User: What chemical problem does this site pose for a binder?

Reply: The target is a ferrous iron transporter FeoA-like domain-containing protein. The site mixes lysines and arginines with an aspartate, two methionines and a strand bearing a tyrosine and a leucine. A binder has to cover the greasy parts while giving the charged groups suitable partners.

User: I have a nanobody to start from, with both chains numbered sequentially as shown.
Target sequence: MKTLKATPCGQTVKVVKIENKGPIKRRIMDMGITKGVNIFVRKVAPLGDPIEVTVRGYELSLRKADAESIIVE
Starting nanobody: QVQLQESGGGLVQAGGSLRLSCAASGSVSSIYFAGWYRQAPGKEREFVATIFSNGRTYYADSVKGRFTISRDNAKNTVYLQMNSLKPEDTAVYYCAVVARDEDDDEDYEEYWGQGTQVTVSS

Modelled complex:
Amino acid sequence: MKTLKATPCGQTVKVVKIENKGPIKRRIMDMGITKGVNIFVRKVAPLGDPIEVTVRGYELSLRKADAESIIVE
Amino acid sequence: QVQLQESGGGLVQAGGSLRLSCAASGSVSSIYFAGWYRQAPGKEREFVATIFSNGRTYYADSVKGRFTISRDNAKNTVYLQMNSLKPEDTAVYYCAVVARDEDDDEDYEEYWGQGTQVTVSS
């Protein structure tokens, strides 16, 4: 299974699940990232952090650590 | 199961105001994401505004400064106050929420209302 962190710029992927439990998962879901949502990876900063995405029509900046927890297909 | 009912649409003159409501009912244990989308004739559905459970909001650039999203958690209701309306705002407005069916953090579901027509005349 692949993660959002490993997703190249220009791709749209669908969230399968959030691997971690507790506060990290809650924070990710509070940003609108939930099972079944499509995420477009707009831009990845030079060190892989942050990752700029479009989700649900709005733009988010994600830390690579959070993106590692987001399982996609 | 969650059901959404939009209301508050109608016909209004340019420069006018409307307030849309979206009431959630059914087996709602928590709402983490709520938002408004719209679809004009011949166009794809587009994002308008969203409000998260922590009160954080996002707006499309085309409505920023004119529309305000809010929520009343006691009533499980989300509102969209639309001011300074333009003919370009004419569309069917849809409410969407992400809510938990049960106290299982793996089972969030996305729910959509039937839509409410907003028509802005010049």

Reply: One caution: both the structures and the effects on binding come from computation, and no experiment has tested them. At the start, the binder's Phe33, Phe47, Thr50, Phe52 and Tyr58 all pack on the target's Tyr58. The binder's Glu106 and Glu110 form salt bridges with the target's Lys25 and Arg56.

User: Would you expect p.Tyr108Phe, in CDR3, to loosen this binder's hold on the target?

Reply: No, the predicted hold is about the same, so the starting design stays the best so far. Tyr108 packs on the target's Met29, and Phe108 does too. The mutation removes only a hydroxyl, which has no modelled bond to the target here, and that probably explains the small effect. Nearby, the binder's Asp105 stops packing on Lys25.

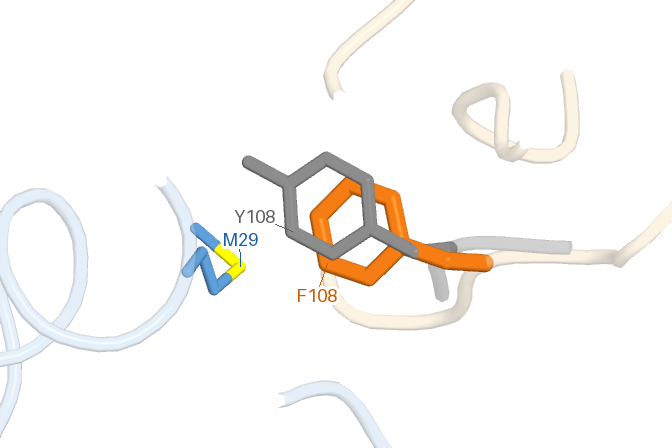
Close-up of p.Tyr108Phe near the target's Met29, with the old side chain gray, the new one orange and the target's residues blue. In every panel, a dashed line is a polar contact in that particular model; the text follows the consensus of the predictions, so the two can differ.

User: Would the p.Phe33Asp variant, in CDR1, be a stronger or a weaker candidate for binding the target?

Reply: Weaker, by prediction, so it is not carried forward. Phe33 packs on the target's Gly32, Arg56 and Tyr58. The model cannot place Asp33 reliably. A small, charged side chain offers no aromatic surface to lay against Tyr58, and the nearby Arg56 does not appear to make up for that.

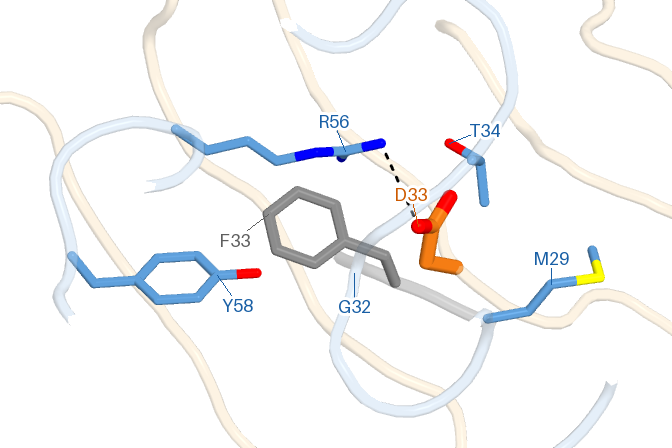
Close-up of p.Phe33Asp, with the target's Gly32, Arg56 and Tyr58 among the residues drawn.

User: Predict the outcome of p.Asp105Glu, in CDR3, on complex formation with the target.

Reply: Complex formation is predicted to be essentially unaffected, and the best design so far stands. Asp105 packs on the target's Lys25 and hydrogen-bonds to it through its own backbone. Glu105 keeps the negative charge but has no lasting contact. The binder's neighbouring Glu106 still pairs with Lys25, which may be why the loss costs little.

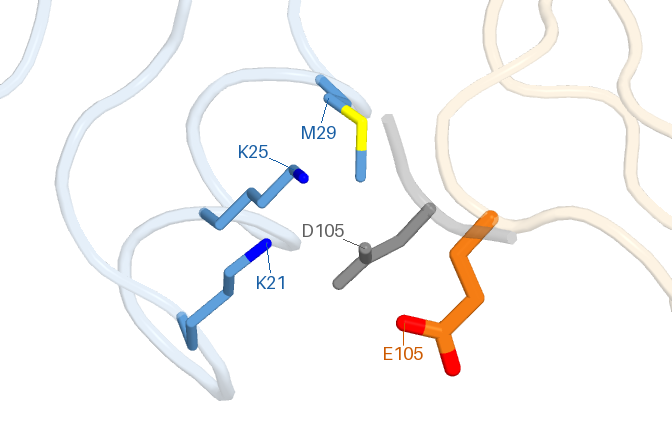
Close-up of p.Asp105Glu, with the target's Lys21, Lys25 and Met29.

User: State whether p.Phe33Ser/Thr50Val/Ser53Asn/Asp105Arg is favourable or unfavourable for binding. It spans CDR1, CDR2 and CDR3.

Reply: Unfavourable, according to the prediction, and the mutant is dropped. Before the change, Phe33 covers Gly32, Arg56 and Tyr58 of the target, Thr50 packs on that same Tyr58, Ser53 hydrogen-bonds to Asp30, and Asp105 holds Lys25. None of the four replacements settles into a dependable position. Arg105 would also bring positive charge towards Lys25, a plausible handicap, but the mutations came together and the blame cannot be divided.

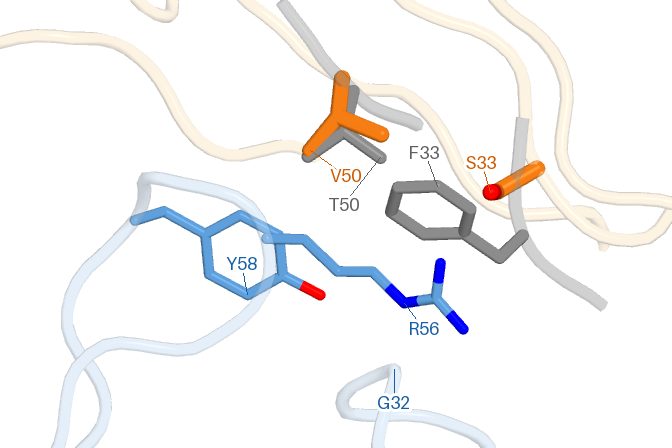
Close-up of p.Phe33Ser/Thr50Val, with the target's Gly32, Arg56 and Tyr58.

User: Would you expect p.Phe33Leu/Ser53Arg/Thr57Ile/Tyr58Leu, one mutation in CDR1 and three in CDR2, to loosen this binder's hold on the target?

Reply: No, it is predicted to tighten it, and this mutant becomes the best design so far. The contacts do not explain why. Leu33 only grazes Met31, Gly32, Arg56 and Tyr58 of the target, where Phe33 packed on the last three. Arg53 gives up the serine's hydrogen bond to Asp30 and sits near Arg26, a like charge. Residue 57 has no lasting contact before or after. Leu58 still packs on the target's Tyr58 but leaves Leu60. Elsewhere, the binder's Val98 gains packing on Arg56, Arg100 is no longer close to Arg26, and Asp105 stops packing on Lys25. No single mutation can take the credit.

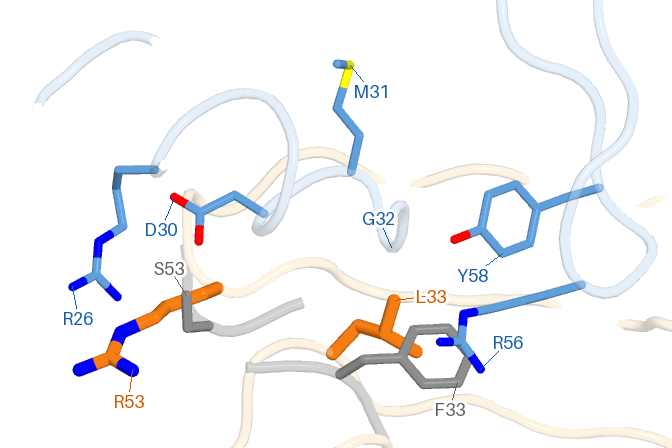
Close-up of p.Phe33Leu/Ser53Arg, with the target's Arg26, Asp30, Arg56 and Tyr58 among the residues drawn.

User: Would the p.Arg56Val variant, in the binder's CDR2, be a stronger or a weaker candidate for binding the target?

Reply: Neither; the two are predicted to be about equivalent, and the mutation is not kept. The binder's Arg56 only brushes the target's Leu60, and Val56 has no lasting contact. A side chain that contributes so little can probably be swapped cheaply. Around it, Glu106 adds packing on Lys25, and the binder's Arg53 moves out of range of Arg26.

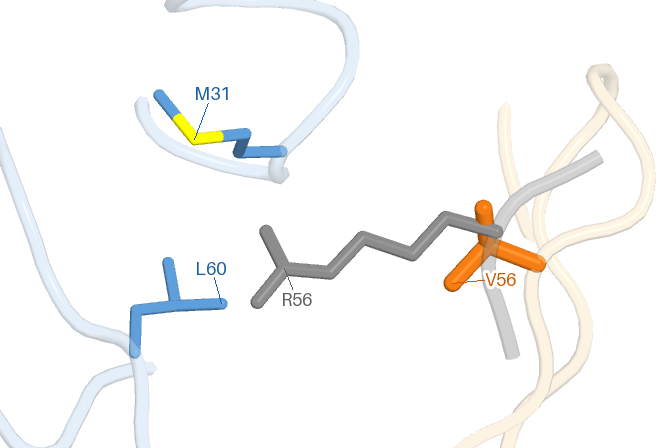
Close-up of the binder's p.Arg56Val, with the target's Met31 and Leu60.

User: Predict the outcome of p.Thr50Pro, in CDR2, on complex formation with the target.

Reply: Complex formation is predicted to be strongly disfavoured, so Thr50 stays. It packs on the target's Tyr58, whereas Pro50 has no reliable modelled position. Proline's ring stiffens the backbone, which may disturb this part of the loop as well as cost the contact.

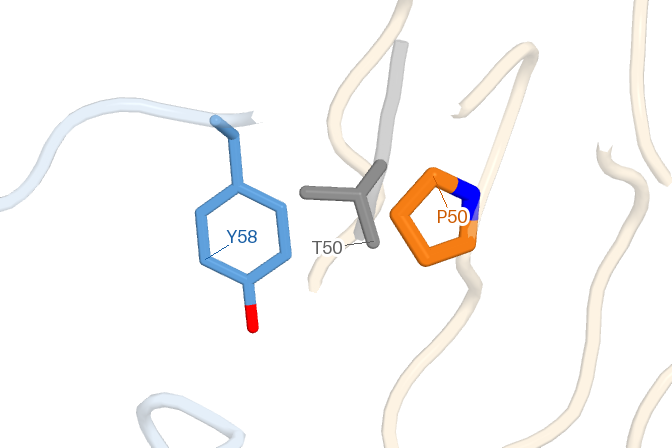
Close-up of the binder's p.Thr50Pro beside the target's Tyr58.

User: State whether p.Val98Asp, in CDR3, is favourable or unfavourable for binding.

Reply: Unfavourable, the prediction says, and the best design so far is unchanged. Val98 packs on the target's Arg56. An aspartate might be expected to pair with that arginine, yet the model finds no trustworthy placement for it. Losing the nonpolar packing is the likelier reason for the drop.

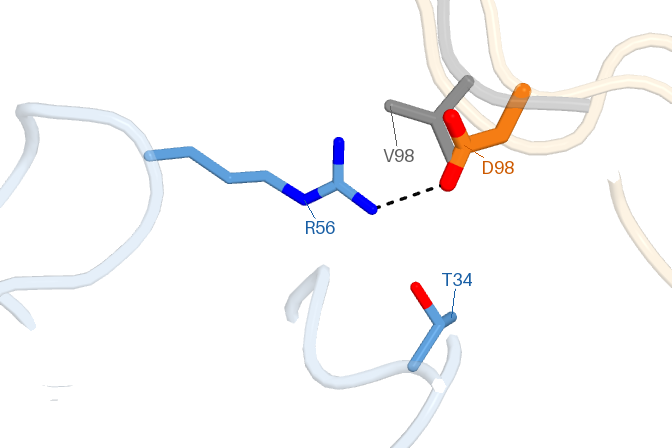
Close-up of p.Val98Asp, with the target's Thr34 and Arg56.

User: Would you expect p.Tyr32Asp, in CDR1, to loosen this binder's hold on the target?

Reply: No, the hold is predicted to stay about the same, and the mutation is not adopted. Tyr32 packs on the target's Met29 in this design; Asp32 instead lies near Asp30, where like charges should repel. The binder's Arg100 comes near Arg26 while its Arg53 moves away. Those contacts would suggest a loss, so they do not account for the flat result.

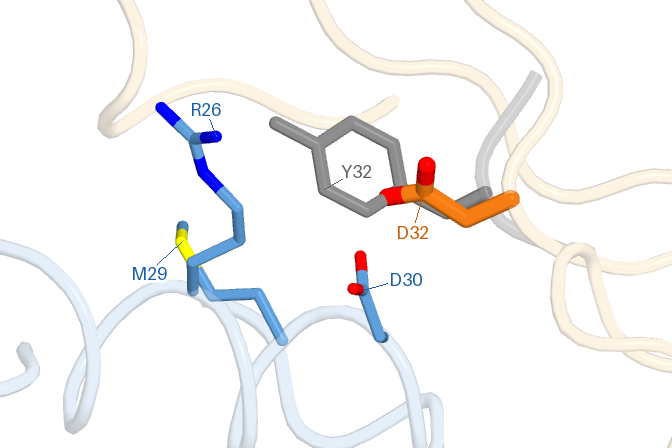
Close-up of p.Tyr32Asp, with the target's Arg26, Met29 and Asp30.

User: Would the p.Val98Leu variant, in CDR3, be a stronger or a weaker candidate for binding the target?

Reply: Stronger, by prediction, and it becomes the best design so far. Leu98 packs on the target's Arg56 just as Val98 does. Leucine is slightly larger and still nonpolar, so it may cover that surface better. The binder's Arg100 again comes close to Arg26, which should not help, so the gain presumably lies elsewhere.

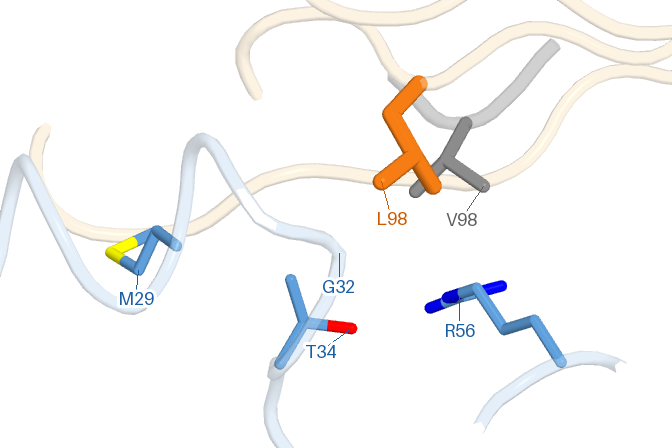
Close-up of p.Val98Leu, with the target's Met29, Gly32, Thr34 and Arg56.

User: Predict the outcome of p.Tyr32Val, in CDR1, on complex formation with the target.

Reply: Complex formation is predicted to be favoured, and this mutant is the new best design so far. Tyr32 now makes only glancing contact with the target's Arg26 and Asp30, while Val32 packs on Asp30. The binder's Arg100 gains a salt bridge with Asp30 and packs on Arg26, and its Tyr37 packs on Arg56. The new pairing of opposite charges between Arg100 and Asp30 is a reasonable source of the improvement.

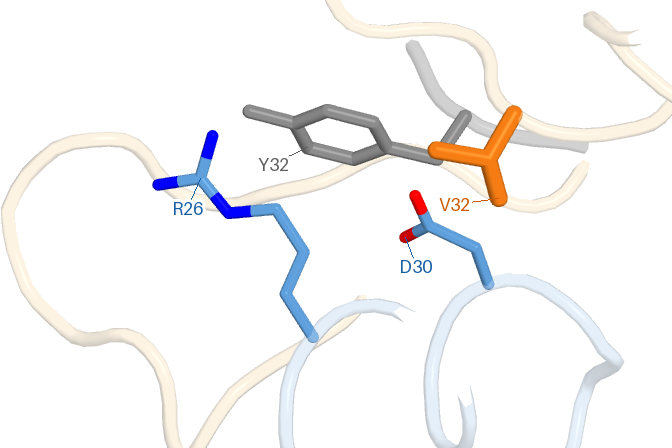
Close-up of p.Tyr32Val, with the target's Arg26 and Asp30.

User: State whether p.Val32Ile/Phe52Leu/Arg56Pro/Asp105Glu is favourable or unfavourable for binding. It touches all three CDRs.

Reply: Unfavourable, and by a large predicted margin, so none of it is kept. Ile32 still packs on the target's Asp30. Leu52 holds Met31 but loses Phe52's contact with Tyr58, and Pro56 loses a faint touch on Leu60. Glu105 gains a salt bridge with Arg26, and Glu106 packs on Lys25, but the binder's Tyr37 no longer packs on Arg56. Less aromatic contact at Tyr58 may contribute, though the mutations cannot be separated and the contacts hardly foretell so large a fall.

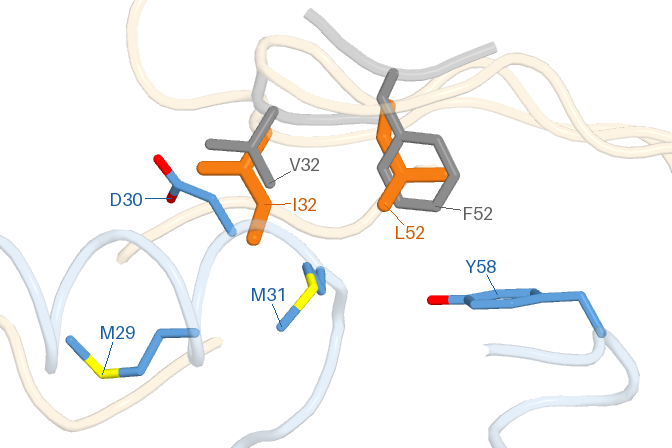
Close-up of p.Val32Ile/Phe52Leu, with the target's Met29, Asp30, Met31 and Tyr58.

User: Would you expect p.Leu98Tyr/Arg100Tyr/Asp105Ser/Glu110Tyr, all in CDR3, to loosen this binder's hold on the target?

Reply: Yes, it is predicted to loosen it greatly, and the best design so far remains. Leu98 packs on the target's Arg56, Arg100 pairs with Asp30, Glu110 pairs with Arg56, and Asp105 lightly touches Lys25 and Met29. None of the four new side chains is positioned with confidence. Removing the charges that pair with Asp30 and Arg56 probably hurts, but each mutation's share is unknown.

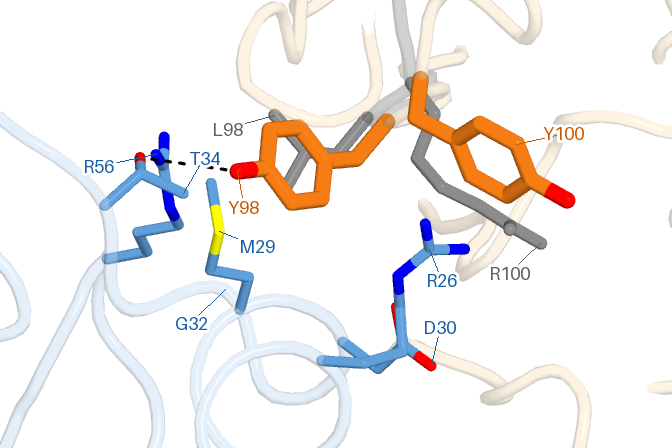
Close-up of p.Leu98Tyr/Arg100Tyr, with the target's Arg26, Asp30 and Arg56 among the residues drawn.

User: Would the p.Tyr108Phe variant, tried again on the present design, be a stronger or a weaker candidate for binding the target?

Reply: Neither; it is again predicted to be about equivalent, and Tyr108 stays. Tyr108 now packs on the target's Met29 and Thr34 and hydrogen-bonds to Asp30. Phe108 keeps the packing and loses the bond. Meanwhile the binder's Asp107 gains a salt bridge with Lys35, and Glu106 packs on Lys25, which may offset that loss.

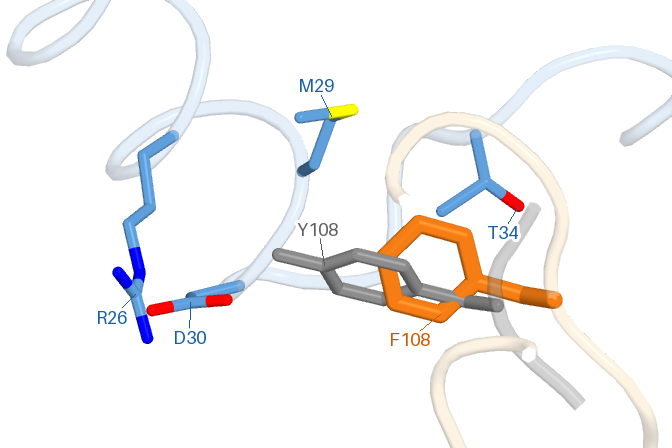
Close-up of p.Tyr108Phe in the updated design, with the target's Arg26, Met29, Asp30 and Thr34.

User: Predict the outcome of p.Asp105Glu, also repeated on this design, on complex formation with the target.

Reply: It is predicted to leave complex formation much as it was, so Asp105 stays. Asp105 only skims the target's Lys25 and Met29. The longer Glu105 reaches a salt bridge with Arg26, and Glu106 adds packing on Lys25. A salt bridge at a surface can be worth little, because both charges must give up water to form it; that may be the case here.

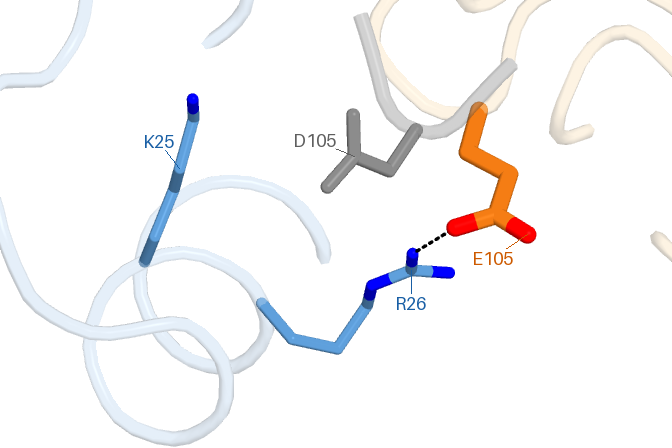
Close-up of p.Asp105Glu in the updated design, with the target's Lys25 and Arg26.

User: State whether p.Leu98Phe, in CDR3, is favourable or unfavourable for binding.

Reply: Unfavourable, with a large predicted loss, so Leu98 is retained. Leu98 packs on the target's Arg56; Phe98 packs on Gly32 and Thr34 as well. Yet the binder's Thr50 loses its packing on Tyr58. The bulkier ring may fit only at its neighbours' expense, so more contacts at one residue need not mean a better interface.

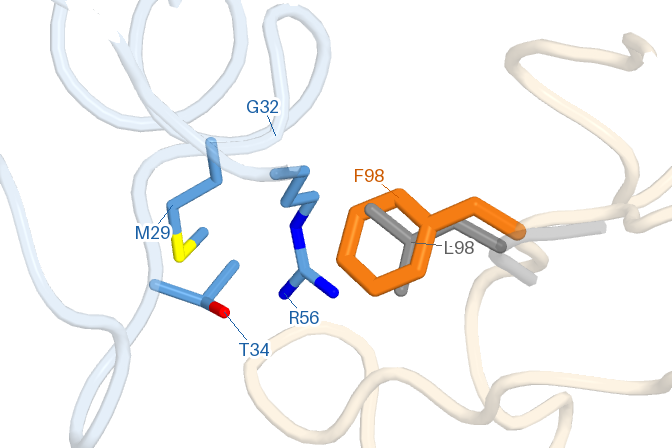
Close-up of p.Leu98Phe, with the target's Met29, Gly32, Thr34 and Arg56.

User: Which design is the best overall, then?

Reply: The one carrying p.Tyr32Val/Phe33Leu/Ser53Arg/Thr57Ile/Tyr58Leu/Val98Leu. It is predicted to be far better than the start, with a confidently modelled interface.
Final nanobody: QVQLQESGGGLVQAGGSLRLSCAASGSVSSIVLAGWYRQAPGKEREFVATIFRNGRILYADSVKGRFTISRDNAKNTVYLQMNSLKPEDTAVYYCAVLARDEDDDEDYEEYWGQGTQVTVSS

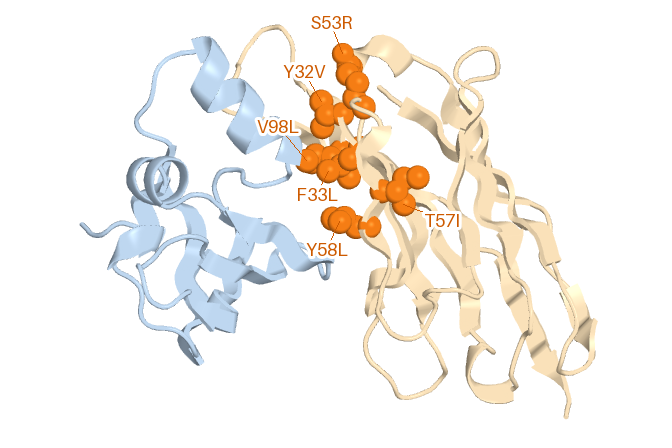
The whole final complex, with the target pale blue, the binder pale orange and the side chains that differ from the start shown as orange spheres.

User: What does this target want from a binder?

Reply: The predictions favor a nonpolar side chain of middling size at 98, against the target's Arg56: leucine beats valine, while aspartate is worse and phenylalanine far worse. At 50 they favor keeping threonine against the target's Tyr58 and avoiding proline. Phe47, Phe52 and Leu58 also cover that tyrosine, but 47 was never varied, and 52 and 58 changed only in groups.

At 32, valine is favored over tyrosine, while aspartate merely matches tyrosine. At 33, aspartate is worse than phenylalanine; leucine arrived in a successful group, so its own merit is unproven.

Charge should be matched to the target: Arg100 to Asp30, Glu106 to Lys25, Glu110 to Arg56. These pairings are sensible chemistry, though no single mutation tested them. Position 108 wants an aromatic ring, and tyrosine and phenylalanine serve about equally. Position 105 accepts aspartate or glutamate, and the binder's residue 56 accepts arginine or valine.

The main things to avoid are a negative charge at 33 or 98, a bulky ring at 98, and proline at 50.